The target is an effector-associated domain-containing protein from Saprospirales.

Target sequence: MHLFSAIRDLIERNQIDAALQSMRTLLDNSPLLQEAIHQSARWKDIQSQIRRGAVGHEDANVTKNQIRDGLLGLQEIEEQEQQPAIPGGNREDGCDVSDCGEDL

Starting nanobody, numbered sequentially along the chain: QVQLQESGGGLVQAGGSLRLSCAASERNFDRLSFGWFRQAPGREREFLAQISHNGGSPYYAESVKDRTTISRDNAKNTVYLEMNNLNADDTGIYFCAATYGGGSGRPSDYAYWGQGTQVTVSS

Here is the predicted structure of the unmutated complex.
Amino acid sequence: MHLFSAIRDLIERNQIDAALQSMRTLLDNSPLLQEAIHQSARWKDIQSQIRRGAVGHEDANVTKNQIRDGLLGLQEIEEQEQQPAIPGGNREDGCDVSDCGEDL
Amino acid sequence: QVQLQESGGGLVQAGGSLRLSCAASERNFDRLSFGWFRQAPGREREFLAQISHNGGSPYYAESVKDRTTISRDNAKNTVYLEMNNLNADDTGIYFCAATYGGGSGRPSDYAYWGQGTQVTVSS
């Protein structure tokens, strides 16, 4: 999936603003859209606090890391939901059965 | 679309204990971090405890850390709050909150909220 790899690349390059924008587009018809909107709001808020000098370096970094972790989680959940089937025609055929736990 | 439902509230004697449950209707429960908050009448919502999705140590508010335990059971999609040595100041509505990724002690960290359960401590 082209969009998933693009979002992952943005997160890895710490381009979180762009990652959030792309994530909201990816999740437009997903029940996870509310969480992506929430993380966007948290990101805008922490960036505003940084510009105003209203937050210390450590606290700002904790919040940024929490948001990044949330983005990775959302991307992984949605990518798993859209994972292509192995020849045989269903979602249950793939590596999801052989390599993964059932703790999703 | 995470839905949270608290239970286990009610009337408790001073000096006693409470155990609250938060059931989550979410297939990806194991990717959620949870917080417990409470609100006394006329006061702001107060952070109590947080448990992260990735098995890190729980985090507690200083005012309650010596008598409070948060835990989770991924098999039952449930988070628990246990608090001992209750007093009148513990009376209030207790809320479960959740978000993907991490959250700390701010209510704004959490995207999803339960309706709350009333705890009343009598002397």

Every structure and every effect on binding described here comes from computation, not from experiment.

Does the binder attach to the target better after S104E? No, it is predicted to attach less well. Ser104, in the binder's CDR3 loop, hydrogen-bonds to the target's Gln66, whereas the longer glutamate only brushes Gln66 and Val62. A new backbone hydrogen bond from binder Ala111 to target Gln34 apparently does not compensate.

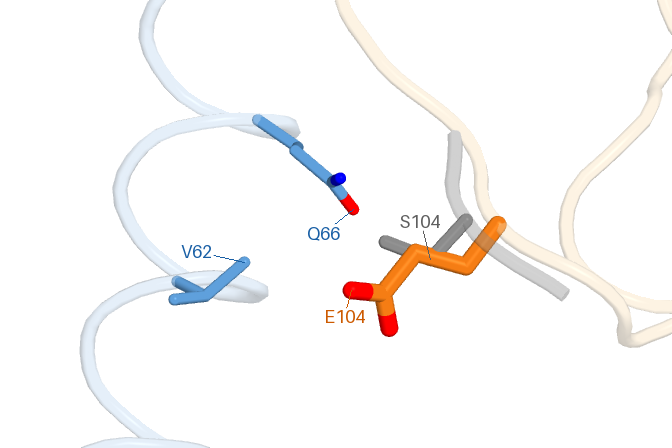
S104E beside target Val62 and Gln66, with the old side chain gray, the new one orange and the target's residues blue. Only one of the repeated predictions is pictured each time, with dashes for its possible hydrogen bonds; only those that persist from model to model count as bonds in the text.

How does predicted affinity change with G101N? It falls sharply. Gly101 in CDR3 lies lightly against the target's Gln66, Asp69 and Gly70, and with asparagine there the model finds no reliable way to place the binder. The loop may need glycine's small size or its backbone flexibility.

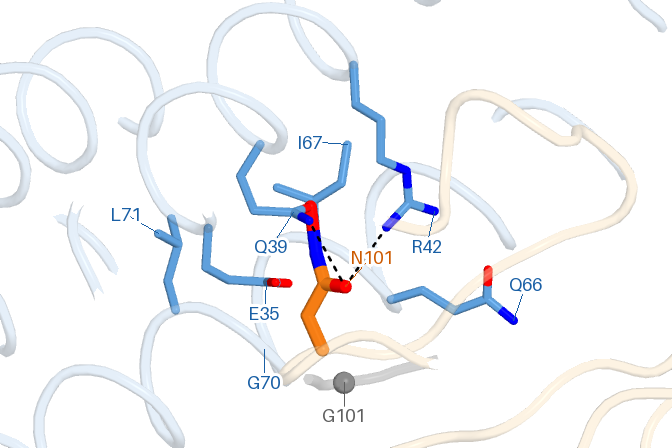
G101N amid target residues including Gln39, Arg42, Gln66 and Gly70.

Could G102Y boost binding? No, it is expected to reduce binding greatly. Gly102 in CDR3 hydrogen-bonds through its backbone to the target's Arg42, while the tyrosine design has no dependable bound arrangement. A bulky ring may keep the backbone from coming close enough.

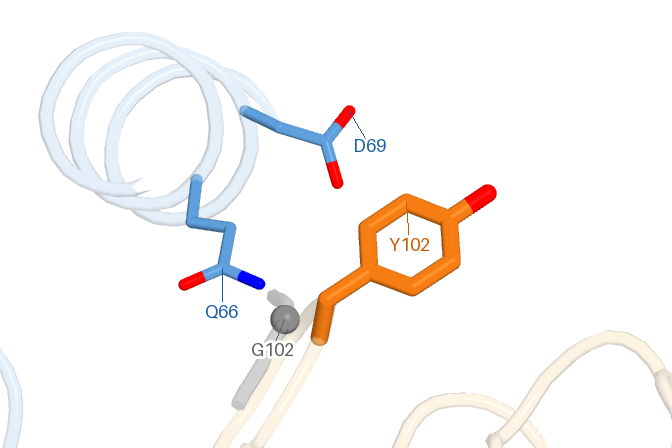
G102Y with target Gln66 and Asp69.

Does the Y110H design outperform the working design? No, it underperforms badly in the prediction. Tyr110 in CDR3 only grazes the target's His38, yet histidine leaves the binder's placement uncertain. So faint a contact does not explain the loss; perhaps the tyrosine supports the loop's shape.

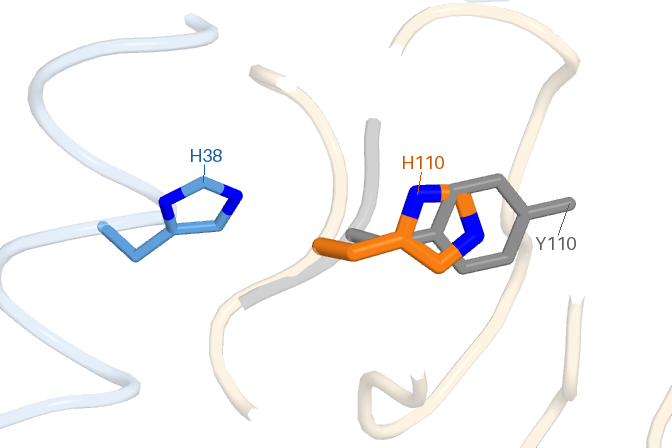
Y110H with target His38.

Is T99V likely to strengthen binding? Yes, the model favors it, and it joins the working design. Thr99 in CDR3 hydrogen-bonds to the target's Glu35, whereas valine, similar in shape but nonpolar, only skims Glu35, His38, Gln39 and Arg42. Binder Tyr100 also stops packing against target Leu32, so the contacts do not account for the gain.

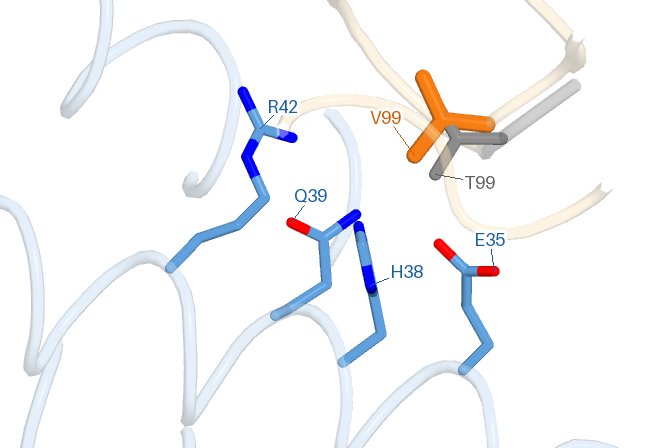
T99V with target Glu35, His38, Gln39 and Arg42.

With G103D, does the binder hold the target better? No, its predicted hold is weaker. Aspartate keeps the backbone hydrogen bond that Gly103 in CDR3 makes to the target's Gln66. The cost is not evident from the contacts, though any side chain might strain this glycine-rich turn.

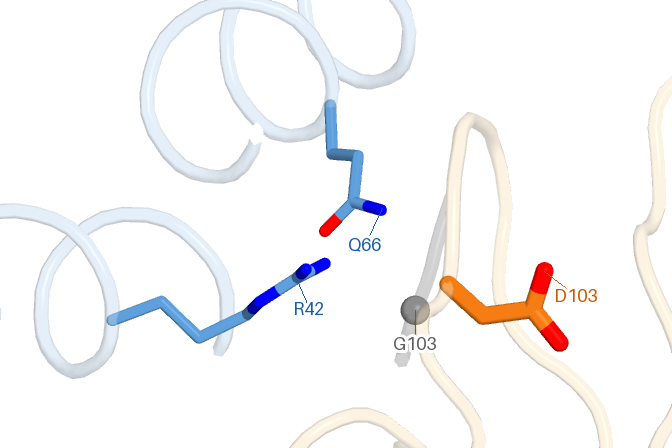
G103D with target Arg42 and Gln66.

What does R31Y do to predicted affinity? It raises it, and the mutation is kept alongside T99V. Arg31 in CDR1 rests on the target's Glu76 and Ile77 and forms a salt bridge with Glu76. Tyrosine keeps the packing, replaces the salt bridge with a hydrogen bond and also covers Gly73. A flat ring probably fits well where glycine leaves the target helix exposed, outweighing the loss of binder Tyr100's backbone hydrogen bond to target Glu35.

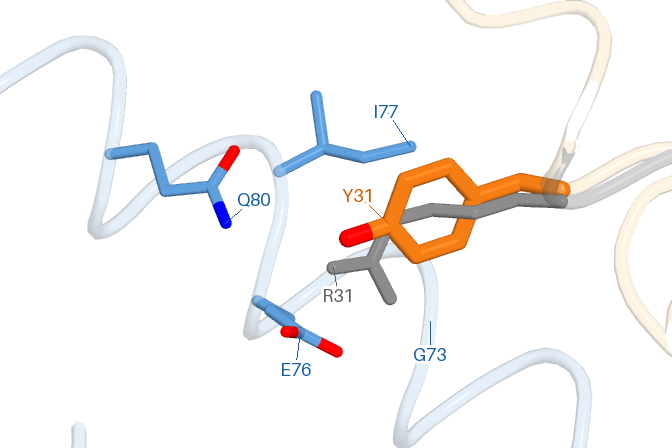
R31Y with target Gly73, Glu76, Ile77 and Gln80.

Might Y100F give binding a boost? No, predicted binding stays level, and Tyr100 remains in CDR3. Both rings nestle against the target's Leu32, Glu35, Leu74 and Ile77 and keep a backbone hydrogen bond to Gln39; phenylalanine also restores the one to Glu35. On this largely hydrophobic patch, the ring seems to matter more than the hydroxyl.

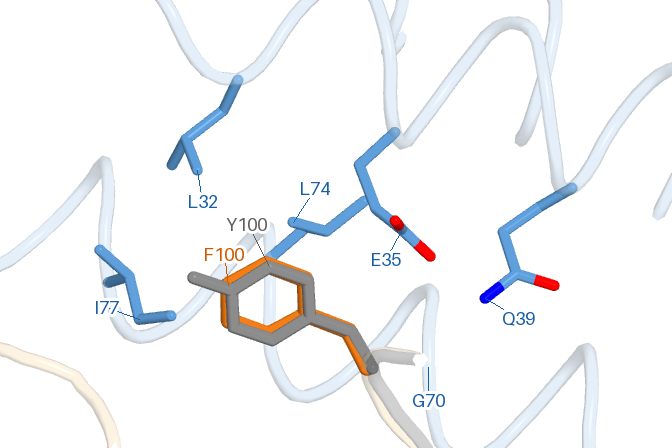
Y100F among target residues including Leu32, Glu35, Leu74 and Ile77.

Does Y31I do better than the working design? No, it is predicted to do far worse. Isoleucine in CDR1 still meets the target's Gly73 and Ile77 but loses both the packing and the hydrogen bond with Glu76. Binder Ser104 also loses its bond to target Gln66. A short, branched side chain seems unable to span this site.

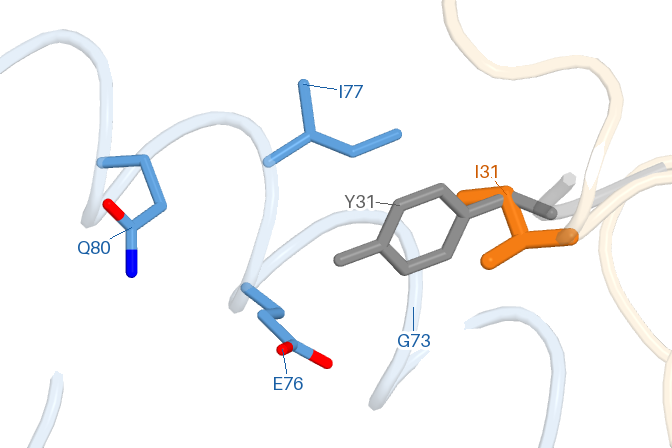
Y31I with target Gly73, Glu76, Ile77 and Gln80.

Is R27A expected to tighten binding? No, it probably weakens it. Arg27 in CDR1 forms a salt bridge with the target's Glu81, while alanine makes no lasting contact, and the bond from binder Ser104 to target Gln66 disappears too. A positive charge plausibly helps beside this acidic stretch of the target.

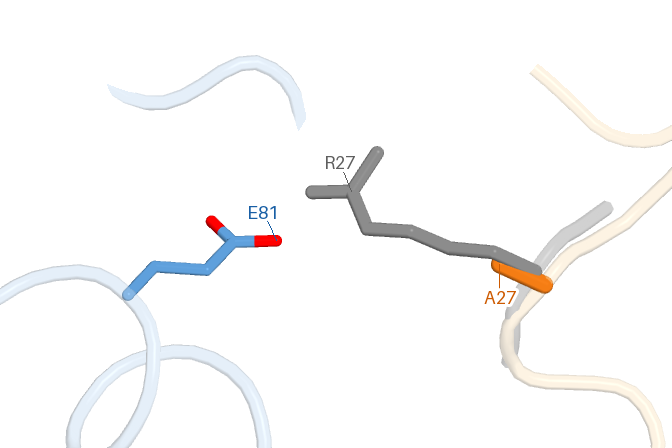
R27A with target Glu81.

Does the binder attach more firmly after Y31F? No, the modelled attachment is less firm. Phenylalanine covers the target's Gly73, Glu76 and Ile77 as tyrosine does, but cannot hydrogen-bond to Glu76. Added packing of binder His53 against target Asp69 does not make up the difference, which suggests that the hydroxyl is useful at this CDR1 position.

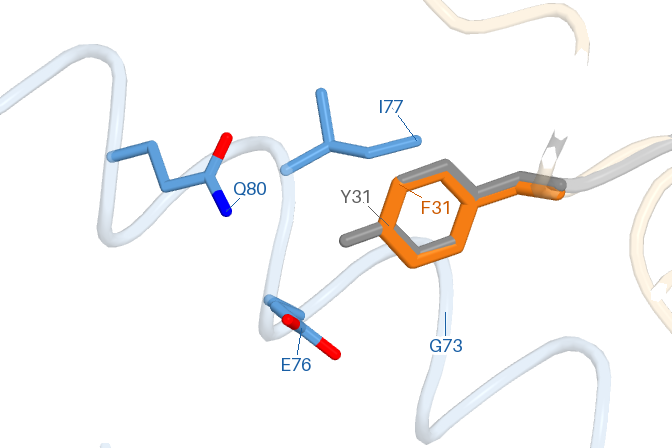
Y31F with target Gly73, Glu76, Ile77 and Gln80.

Which way does predicted affinity move with G102E? It drops steeply. Glutamate might seem a natural partner for the target's Arg42, which bonds to the Gly102 backbone, but no credible complex emerges. With both tyrosine and glutamate faring so poorly, this CDR3 position probably needs glycine's compactness or flexibility.

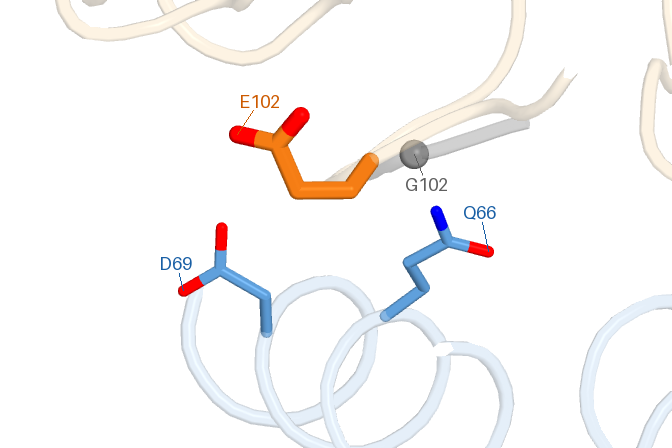
G102E with target Gln66 and Asp69.

Could G103Y improve binding? No, a large reduction is predicted. In the working design, Gly103 makes only glancing contact with the target's Arg42 and Gln66, and tyrosine leaves the model unable to seat the binder with confidence. Together with the aspartate result, this hints that the CDR3 turn tolerates side chains poorly.

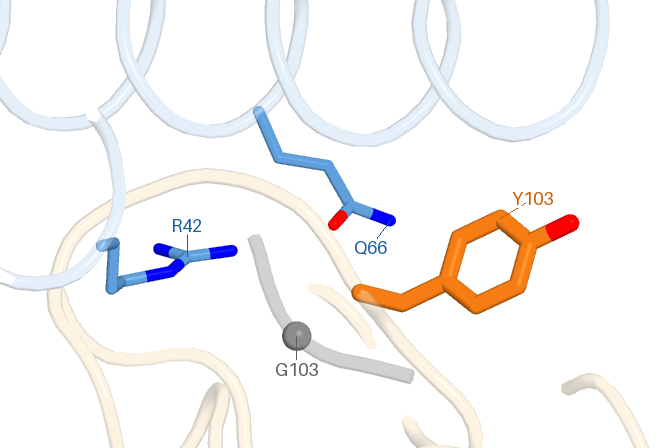
G103Y with target Arg42 and Gln66.

Does H53Y outperform the working design? No, its computed binding is weaker. His53 in CDR2 scarcely reaches the target's Asp69 here, whereas tyrosine both packs against it and hydrogen-bonds to it. However, binder Arg106 loses a hydrogen bond to target Thr63, so the local gain may come at the expense of the fit elsewhere.

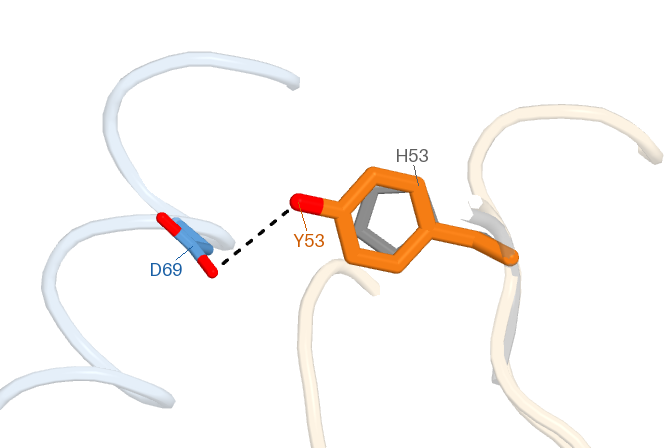
H53Y with target Asp69.

Is S104Y likely to strengthen binding? No, the prediction is that it weakens it. Tyrosine leans on the target's Val62 but gives up serine's hydrogen bond to Gln66. Glutamate loses the same bond, so a small polar side chain appears to suit this part of CDR3.

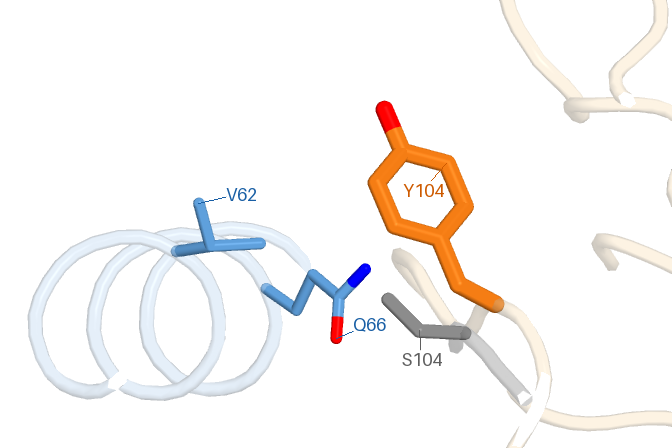
S104Y with target Val62 and Gln66.

After Y112I, does the binder attach better? Yes, it is predicted to, and the mutation joins T99V and R31Y in the working design. Tyr112, at the end of CDR3, packs against the target's Glu35 and hydrogen-bonds to it; isoleucine keeps only the packing. Binder Arg27 also loses its salt bridge to target Glu81, so the contacts leave the gain unexplained. As with T99V, a nonpolar residue does better than one that hydrogen-bonds to Glu35.

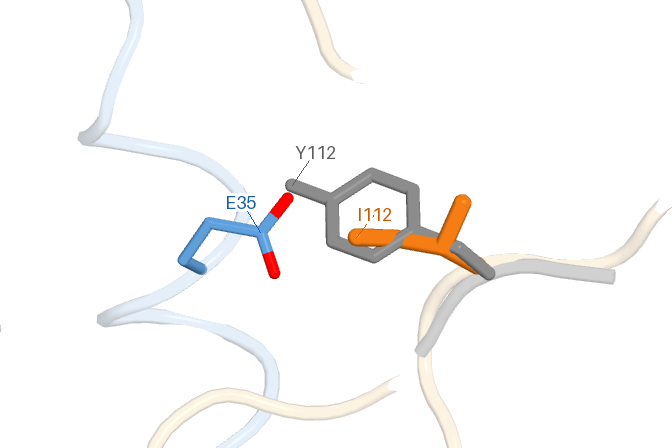
Y112I with target Glu35.

What happens to predicted affinity with G101K? It falls a long way. Lysine makes fuller contact than glycine, lying against the target's Asp69, Gly70 and Gly73, and the salt bridge from binder Arg27 to target Glu81 returns. But binder Gly102 and Ser104 both lose their hydrogen bonds to target Gln66. Like asparagine, lysine seems to disturb how CDR3 sits against the helix.

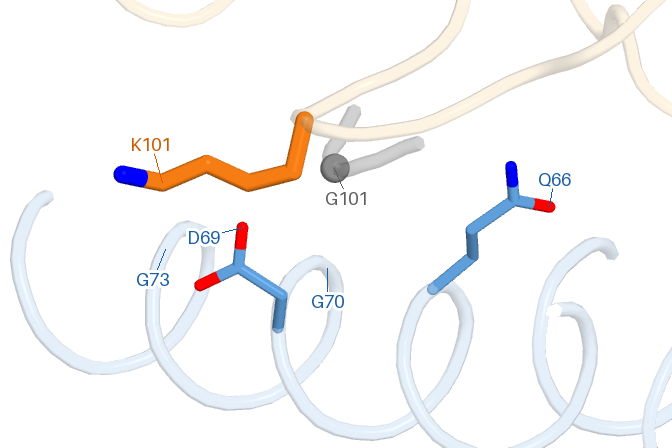
G101K with target Gln66, Asp69, Gly70 and Gly73.

Could N28H boost binding? No, it is expected to stay about the same, so Asn28 is retained in CDR1. Either side chain rests on the target's Ile77. With histidine, binder Arg27 regains its salt bridge to target Glu81, without a clear overall benefit.

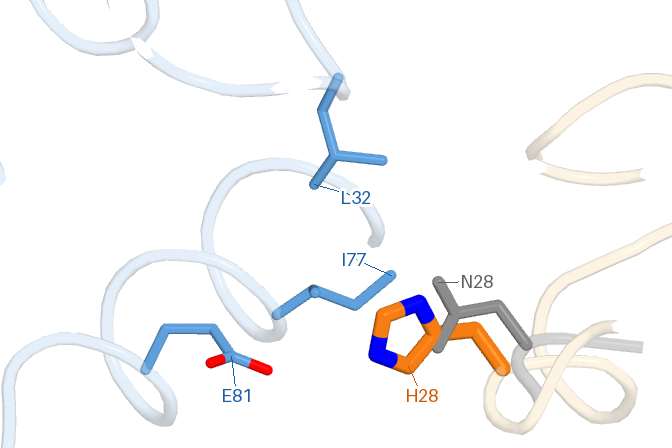
N28H with target Leu32, Ile77 and Glu81.

The best design overall carries R31Y+T99V+Y112I. It is predicted to bind far better than the starting nanobody, and its interface is modelled with confidence.

Final sequence: QVQLQESGGGLVQAGGSLRLSCAASERNFDYLSFGWFRQAPGREREFLAQISHNGGSPYYAESVKDRTTISRDNAKNTVYLEMNNLNADDTGIYFCAAVYGGGSGRPSDYAIWGQGTQVTVSS

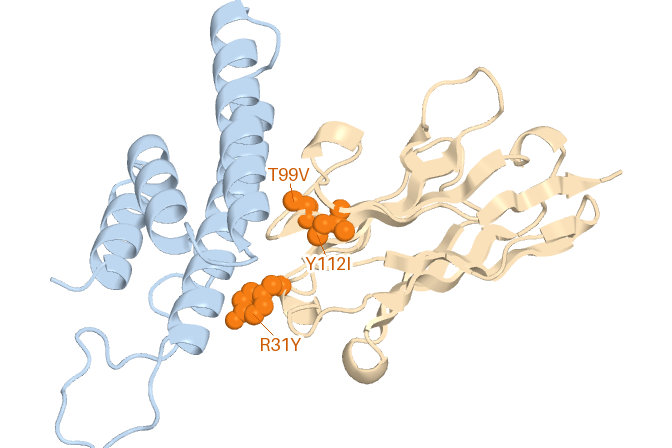
The whole final complex, with the target pale blue, the binder pale orange and the side chains that differ from the start as orange spheres.

On this mostly helical surface, the predictions favor two aromatic anchors. Binder position 100 covers the target's Leu32, Glu35, Leu74 and Ile77, and accepts tyrosine or phenylalanine. Position 31 does best with tyrosine, whose ring lies over target Gly73 and Ile77 while its hydroxyl reaches Glu76. Near target Glu35, the nonpolar Val99 and Ile112 are preferred to the original hydroxyl-bearing residues.

The favored CDR3 also keeps glycines at 101 to 103, with the Gly102 backbone bonding to target Arg42 and Gln66, and the small Ser104 bonding to Gln66. Binder Asp109 forms a salt bridge with target Arg42, and Ala111 rests on target His38, though neither is varied here. Elsewhere in the binder, His53 is preferred to tyrosine opposite target Asp69, and position 28 takes asparagine or histidine against target Ile77.

The predictions argue against adding side chains to the glycine run, enlarging Ser104, swapping Tyr110 for histidine, or trimming Arg27 to alanine, even though its salt bridge comes and goes. Above all, they discourage gaining a local contact at the cost of CDR3's close fit against the target.